Target, a cupin domain-containing protein from Paracoccaceae bacterium FR2A1: MDDPVGHLVRAGAGRTVHLGNIILSFKDVAAAPLGACSICVSESQPGSGAAPHRHWSYGEWHIILEGKYKCRLGNEIHDVVAGDMVYAPPGSVHGFRNVGEGTGRQLLISWPPNHFEAFMTEIAGGATDTGRPGSRSATDFRRIAASYGVEFVDTDI

Starting design, a 94-residue minibinder: PEVDKNSTRAEVFARGKELIAEQYPPDDYRHIEGRTDDGRASVTVLTLDGDPVLRLIADKDFPQMQRLILLSPDGKPQSAMYVDVDTLAAVLAN

Folding the sequences together gives this model.
């Protein structure tokens, strides 16, 4: 058995996933050798975000790094800014929208691993018939979300 | 018509409707235009048999953004997202 060794992930490093006006940079592939959690920095443009939804198989921790968001937690809407931390346990309705004028940034930690990252990667990945990366058809979005147990709700932020 | 960062909310929504009609032609789908309770323009697409497919809603605070809701036949949301025109076009293409 090799001695455990920590490692450094530089700012801006990580595996990047592009979802329209959102960029996700996964840090856990380098930082979590035992796969303890998924660690991601999200960057979102004004007006973009995660529409209210729930998923039963994993929870999410959101730490606001920069910008201004509205956060849906159940039936409540909160204004959150840098330094605020939001917990969304498995099964809870949650959503986040950048309501500032610049790029918003969050640190996103999800537990257990292998759920959030796999879902985001599949939504962003896949070749089209033209070979273009980074987006999926509406039919693919519907199918993929269902396969990961993600349920959207009718209400908005 | 093409839109840009200076386009109005109405122009962005009109472009969204054009993109939807390209993928869900009115010969094969019903398109019902309306407004939300708080006055946002909307369009709902249904199959000719009346099964909901999707809804697009203009945004109140961000003129360049729209809300796209993918609907199950019983009218429940299966996916929801905030999209600009380019993202909407990508999502609608197969």
């Amino acid at each position: 058995m090799d001695d455990p060794v920590g490692h450094l992930v530089r700012a801006g490093a990580g595996r990047t996933v592009h979802l329209g006006n959102i960029i996700l940079s996964f840090k856990d592939v380098a930082a979590a050798p035992l796969g303890a959690c998924s660690i991601c920095v999200s960057e979102s443009q004004p007006g973009s975000g995660a529409a209210p939804h729930r998923h039963w198989s994993y929870g999410e921790w959101h730490i606001i790094l920069e910008g201004k968001y509205k956060c849906r937690l159940g039936n409540e809407i909160h204004d959150v800014v840098a330094g605020d931390m939001v917990y969304a346990p498995p099964g809870s309705v949650h959503g986040f929208r950048n309501v500032g004028e610049g790029t918003g940034r969050q640190l996103l930690i999800s537990w257990p691993p292998n759920h959030f990252e796999a879902f985001m990667t599949e939504i962003a990945g896949g070749a089209t018939d033209t070979g273009r990366p980074g987006s999926r058809s509406a039919t693919d979005f519907r199918r993929i979300a269902a396969s990961y147990g993600v349920e959207f709700v009718d209400t908005d932020i | 018509p093409e839109v840009d960062k200076n386009s109005t909310r109405a122009e962005v929504f009109a472009r969204g409707k054009e993109l939807i009609a390209e993928q869900y032609p009115p010969d094969d789908y019903r398109h019902i235009e309306g407004r939300t309770d708080d006055g946002r323009a909307s369009v709902t697409v249904l199959t000719l048999d009346g099964d909901p497919v999707l809804r697009l809603i203009a945004d109140k605070d961000f003129p360049q953004m729209q809300r796209l809701i993918l609907l199950s036949p019983d009218g429940k949301p299966q996916s929801a997202m905030y999209v600009d025109v380019d993202t909407l076009a990508a999502v609608l293409a197969n």

The target site combined a helical face (A138, F141, R142), a strand region (G47, S48, R97) and an acidic loop (F152 to D156). All structures and binding effects described here were computed, and none was tested experimentally. Each mutant of the binder was compared with the incumbent, the best design up to that point.

## Mutant 1: F62L/L70R

Binder loop residue F62 lay against target P46, G47 and V99, and strand residue L70 against A138 and R142. Predicted binding was greatly reduced, and the complex could not be modelled reliably. An arginine beside R142 might be repelled, but the two changes were not separated.

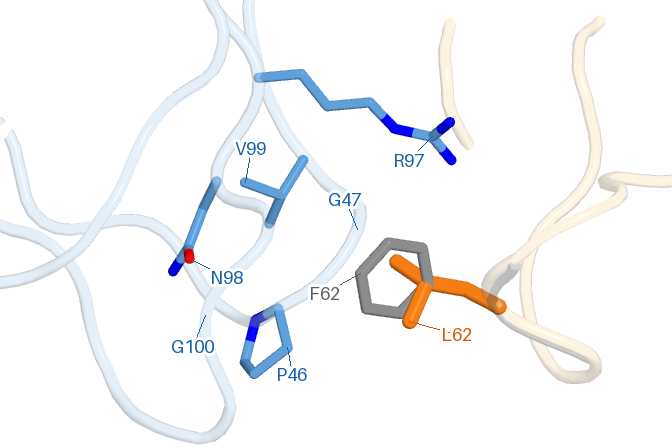
F62L near target P46, G47 and V99, overlaid on the incumbent's pose, with the old side chain gray, the new orange and target residues blue. Dashes in these pictures mark polar contacts in a single prediction; only those that persist from model to model count as bonds in the text.

## Mutant 2: V53M/R67Y

V53 made a backbone hydrogen bond to target R142, while R67 formed a salt bridge with D156 and bonded to the V153 and T155 backbone. The mutant scored far below the incumbent. With no dependable pose, the cause remained unclear.

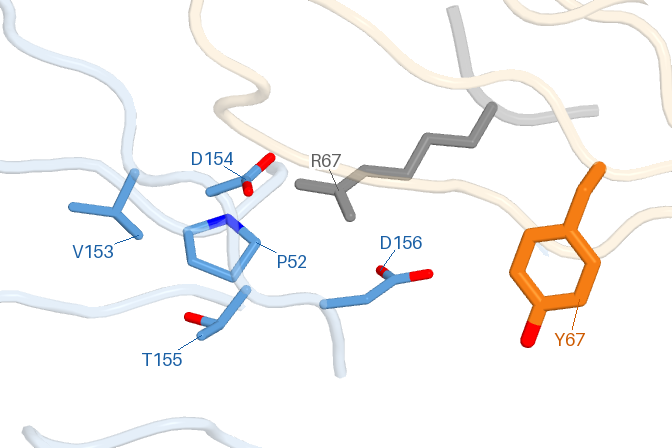
R67Y near target V153 to D156, overlaid on the incumbent's pose.

## Mutant 3: V91T

Helical V91 touched target A138 and F141 and shared a backbone hydrogen bond with A138. Predicted binding was essentially unchanged. Threonine, similar in shape but more polar, kept both A138 interactions and lost the apparently dispensable F141 contact.

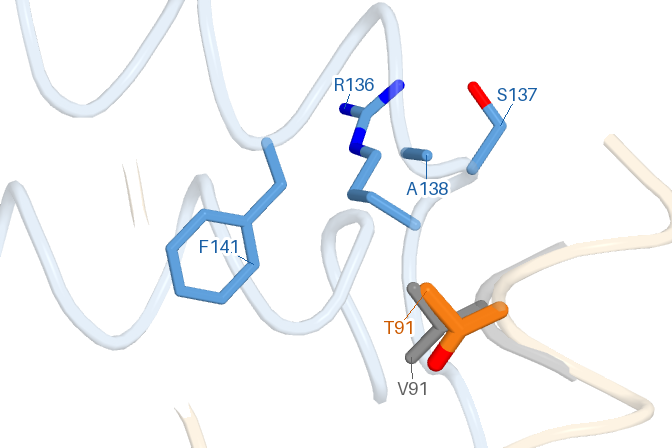
V91T beside target A138 and F141.

## Mutant 4: Y24A/F62N/L71M

Y24 grazed target A138, L71 grazed R142, and F62 covered the P46 patch. The modelled interface deteriorated severely, leaving no trustworthy pose. Polar asparagine may suit that largely nonpolar patch poorly, although any of the changes could have contributed.

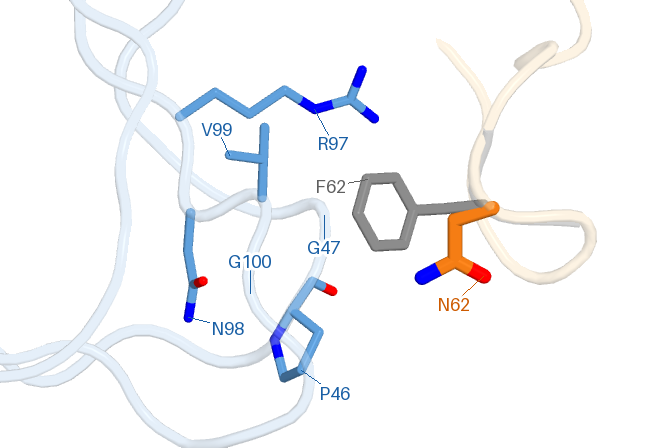
F62N near target P46, G47 and V99, overlaid on the incumbent's pose.

## Mutant 5: M65L/L71I

Loop residue M65 rested on target G47 and S48, and L71 lay at the edge of R142. The pair was expected to reduce affinity sharply, and the binder's placement became uncertain. Both changes preserved hydrophobicity, suggesting that side-chain shape mattered at one position or both.

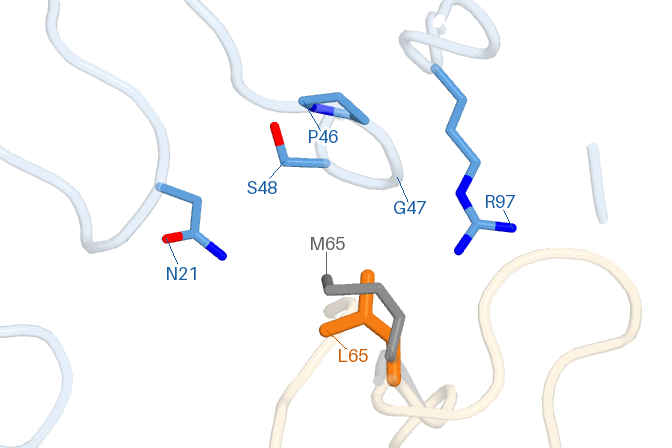
M65L beside target G47 and S48.

## Mutant 6: I69R/D84L

Strand residue I69 brushed target D154, and loop residue D84 hydrogen-bonded to N21. This mutant fell far below the incumbent. R69 gained salt bridges to D154 and D156, but L84 could only pack against N21. Binder R67 also lost its bond to V153, and P77 left F152 and V153. These losses may have outweighed the new charge pairs.

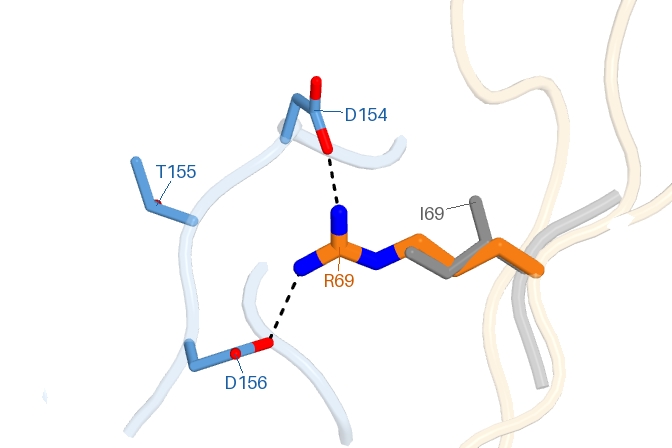
I69R beside target D154, T155 and D156.

## Mutant 7: F62L

This time F62, over target P46, G47 and V99, was changed alone. Predicted binding was strongly reduced. Leucine reached only G47, and binder M65 lost S48. It probably fitted this surface less well than the flat ring, and its effect could suffice to explain mutant 1.

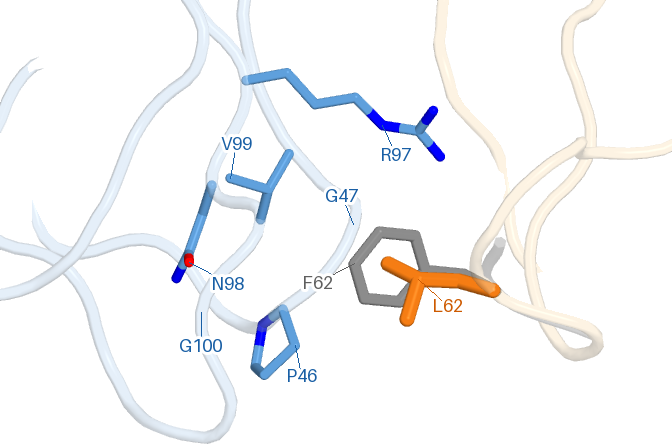
F62L beside target P46, G47 and V99.

## Mutant 8: I69V/Q78N

I69 had little contact with target D154, whereas strand residue Q78 packed against and hydrogen-bonded to R142. The mutant scored about level with the incumbent. V69 made no lasting contact, and the shorter N78 kept only the packing, so the hydrogen bond seemed to contribute little.

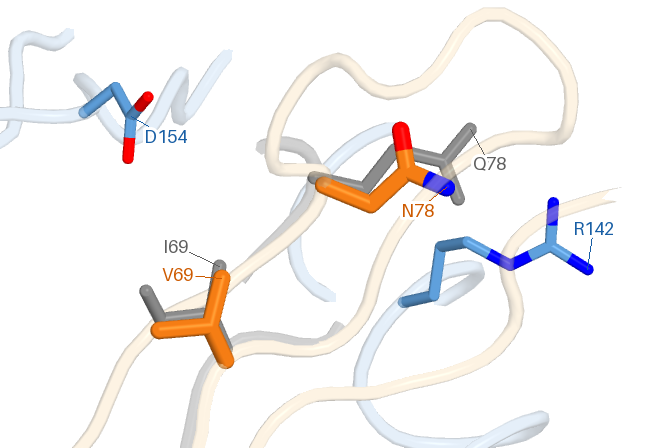
Q78N and I69V near target R142 and D154.

## Mutant 9: I69H/L70V

I69 bordered target D154, and L70 leaned on A138 and R142. The modelled interface improved, and this mutant became the incumbent. H69 and V70 kept the same partners, while binder P77 lost V153, so the contacts did not explain the gain. Valine's preference for strands may have helped, but neither change was tried alone.

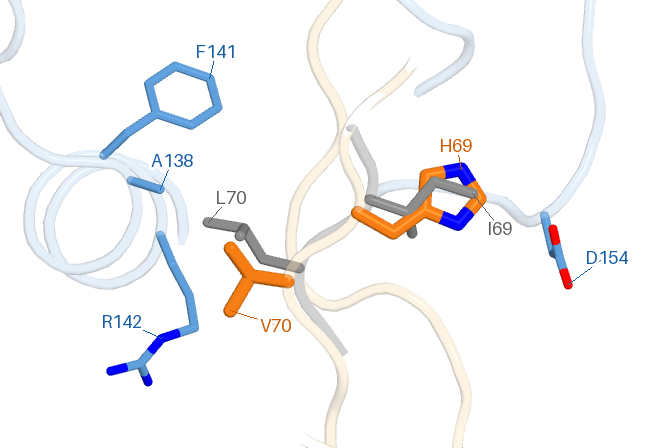
L70V and I69H near target A138, R142 and D154.

## Mutant 10: R67Y/S79G

R67 paired with target D156 and bonded to the T155 backbone; strand residue S79 touched F141, R142 and F152. Predicted binding stayed about the same. Y67 packed against A51 and D156, G79 made only faint contacts, and binder Y82 exchanged its hydrogen bond to D156 for one to the I157 backbone. Tyrosine's packing may have replaced the salt bridge, which cast suspicion on V53M in mutant 2.

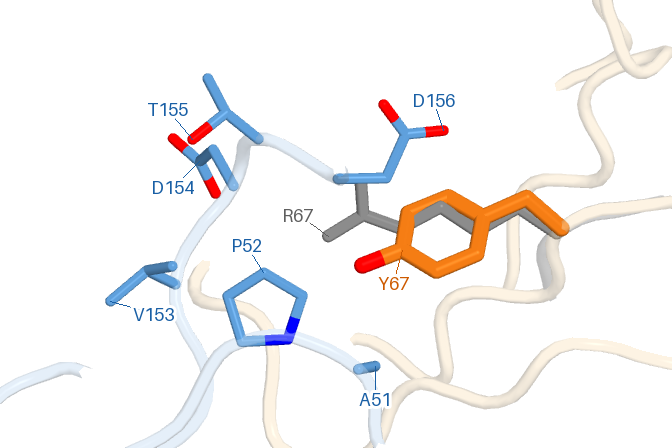
R67Y beside target A51 and D156.

## Mutant 11: S79F

The small, polar S79 faced target F141, R142 and F152. Its replacement was expected to enhance affinity and was carried forward. F79 reached F119, I123, F141, A145 and F152, and binder P77 gained a backbone hydrogen bond with F152, although M81 lost F141. The ring probably filled a hydrophobic pocket that serine had left largely empty.

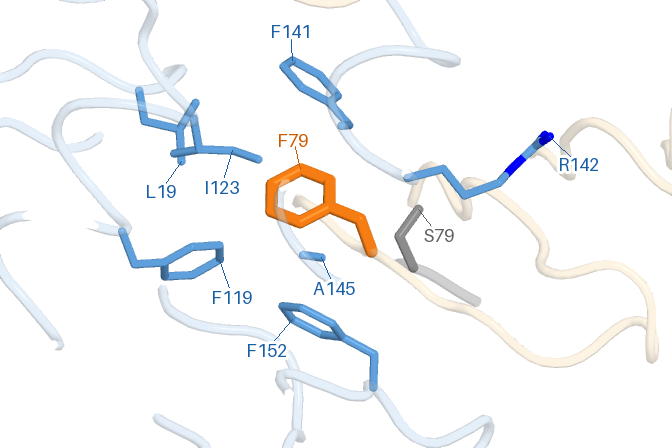
S79F among target F119, I123, F141, A145 and F152.

## Mutant 12: F62I/P77Q/A80G

F62 contacted target P46, G47, R97 and V99, loop residue P77 lay along F152 to D154, and strand residue A80 met F152. Predicted binding hardly moved. I62 and G80 retained only slight contacts, while Q77 added hydrogen bonds to D154 and the V153 backbone. Those bonds may have compensated; in any case, losing the ring at 62 was not always costly.

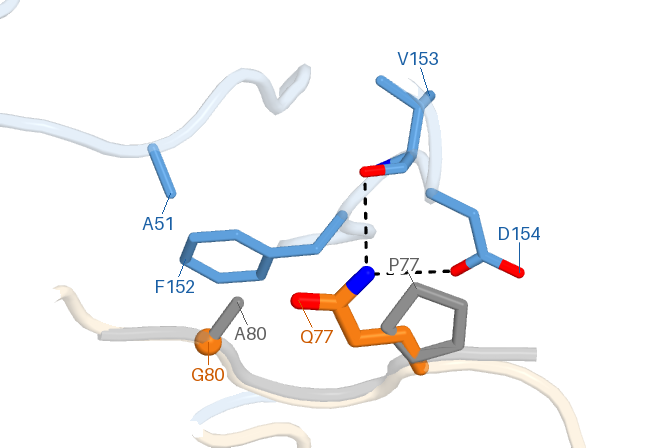
P77Q and A80G near target A51, F152, V153 and D154.

## Mutant 13: D59I/F62Y/N94H

Loop residue D59 formed a salt bridge with target R97, F62 sat on the adjoining patch, and terminal N94 bonded to the R136 backbone. The modelled interface deteriorated markedly. Y62 added hydrogen bonds to the V99 and G100 backbone, but I59 and H94 lost their predecessors' polar interactions, and binder P77 lost its bond to F152. Binder D61 took over pairing with R97, so no single cause stood out.

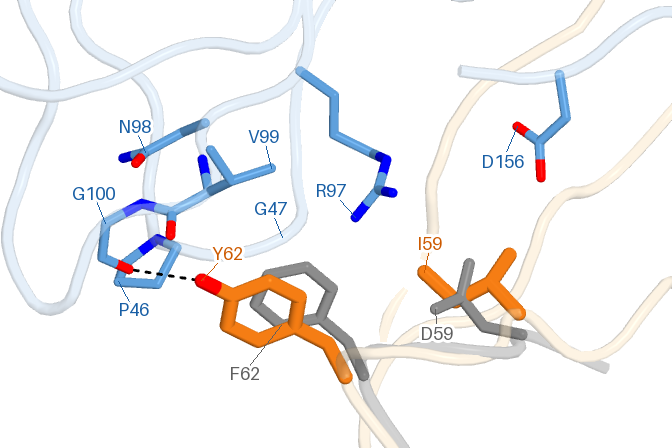
F62Y and D59I near target P46, G47, R97, V99 and G100.

## Mutant 14: P52A/F62V/D84E

P52 skimmed target R142, F62 spanned P46, G47, R97 and V99, and D84 bonded to N21. Together the changes were expected to reduce affinity substantially. A52 and E84 preserved their contacts, but V62 touched only G47, and the bond between binder P77 and target F152 disappeared. Poorer coverage at 62, with nothing to offset it, was a plausible cause.

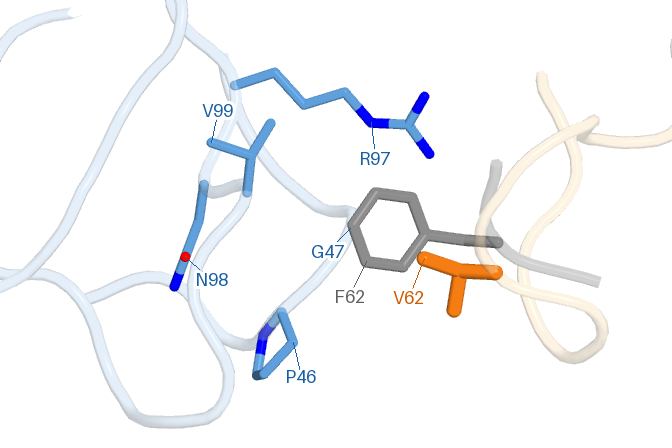
F62V beside target P46, G47, R97 and V99.

## Mutant 15: R67Y/P73A/Q78D

R67 paired with target D156, loop residue P73 had no stable target contact, and Q78 touched R142 and A146 while bonding to the V150 backbone. The mutant scored above the incumbent and replaced it. D78 formed a salt bridge with R142, and Y67 packed against A51 and D156 and bonded to the T155 backbone. Binder Y82 gained a bond to I157, while P77 lost its bond to F152. Charge complementarity and aromatic packing may both have helped, but their shares were unresolved.

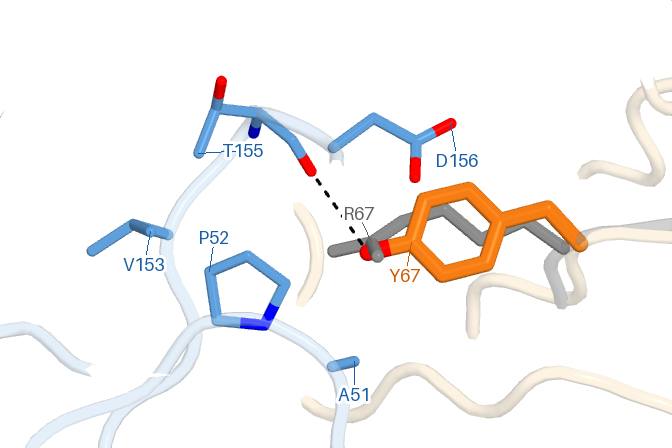
R67Y beside target A51, T155 and D156.

## What the target favored

The best design was mutant 15, which carried R67Y/I69H/L70V/P73A/Q78D/S79F. It scored far above the starting design, and its interface was predicted with confidence.

Final sequence: PEVDKNSTRAEVFARGKELIAEQYPPDDYRHIEGRTDDGRASVTVLTLDGDPVLRLIADKDFPQMQYLHVLSADGKPDFAMYVDVDTLAAVLAN

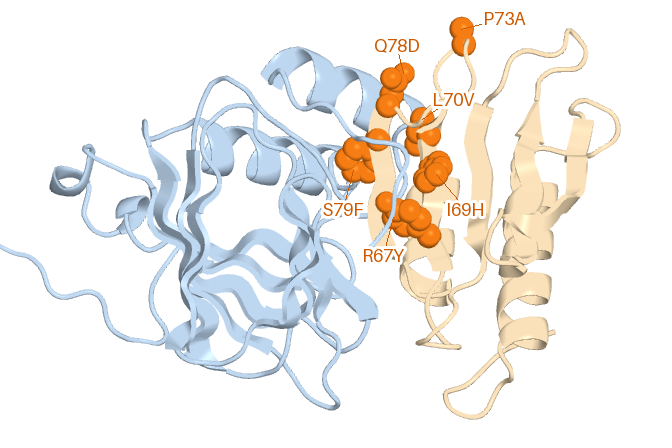
The final complex, with the target pale blue, the binder pale orange and side chains that differ from the start as orange spheres.

The predictions favored a large aromatic side chain at binder position 79, against target I123, F141 and F152; this was the only gain isolated to one change. In combinations, they favored valine at 70 against A138 with histidine at 69, and aspartate at 78 opposite R142 with tyrosine at 67 over A51 and D156.

They also supported keeping F62 and M65 on the surface around target G47. Polar anchors persisted as well: binder R40 and Y82 to target D156, D59 to R97, and D84 to N21.

The clearest change to avoid was leucine at 62, and other replacements there were at best neutral in combination. Mutants with hydrophobic residues in place of D59 or D84 also fared poorly, though other changes accompanied them. Extra salt bridges or hydrogen bonds did not ensure better predicted binding when established contacts were lost.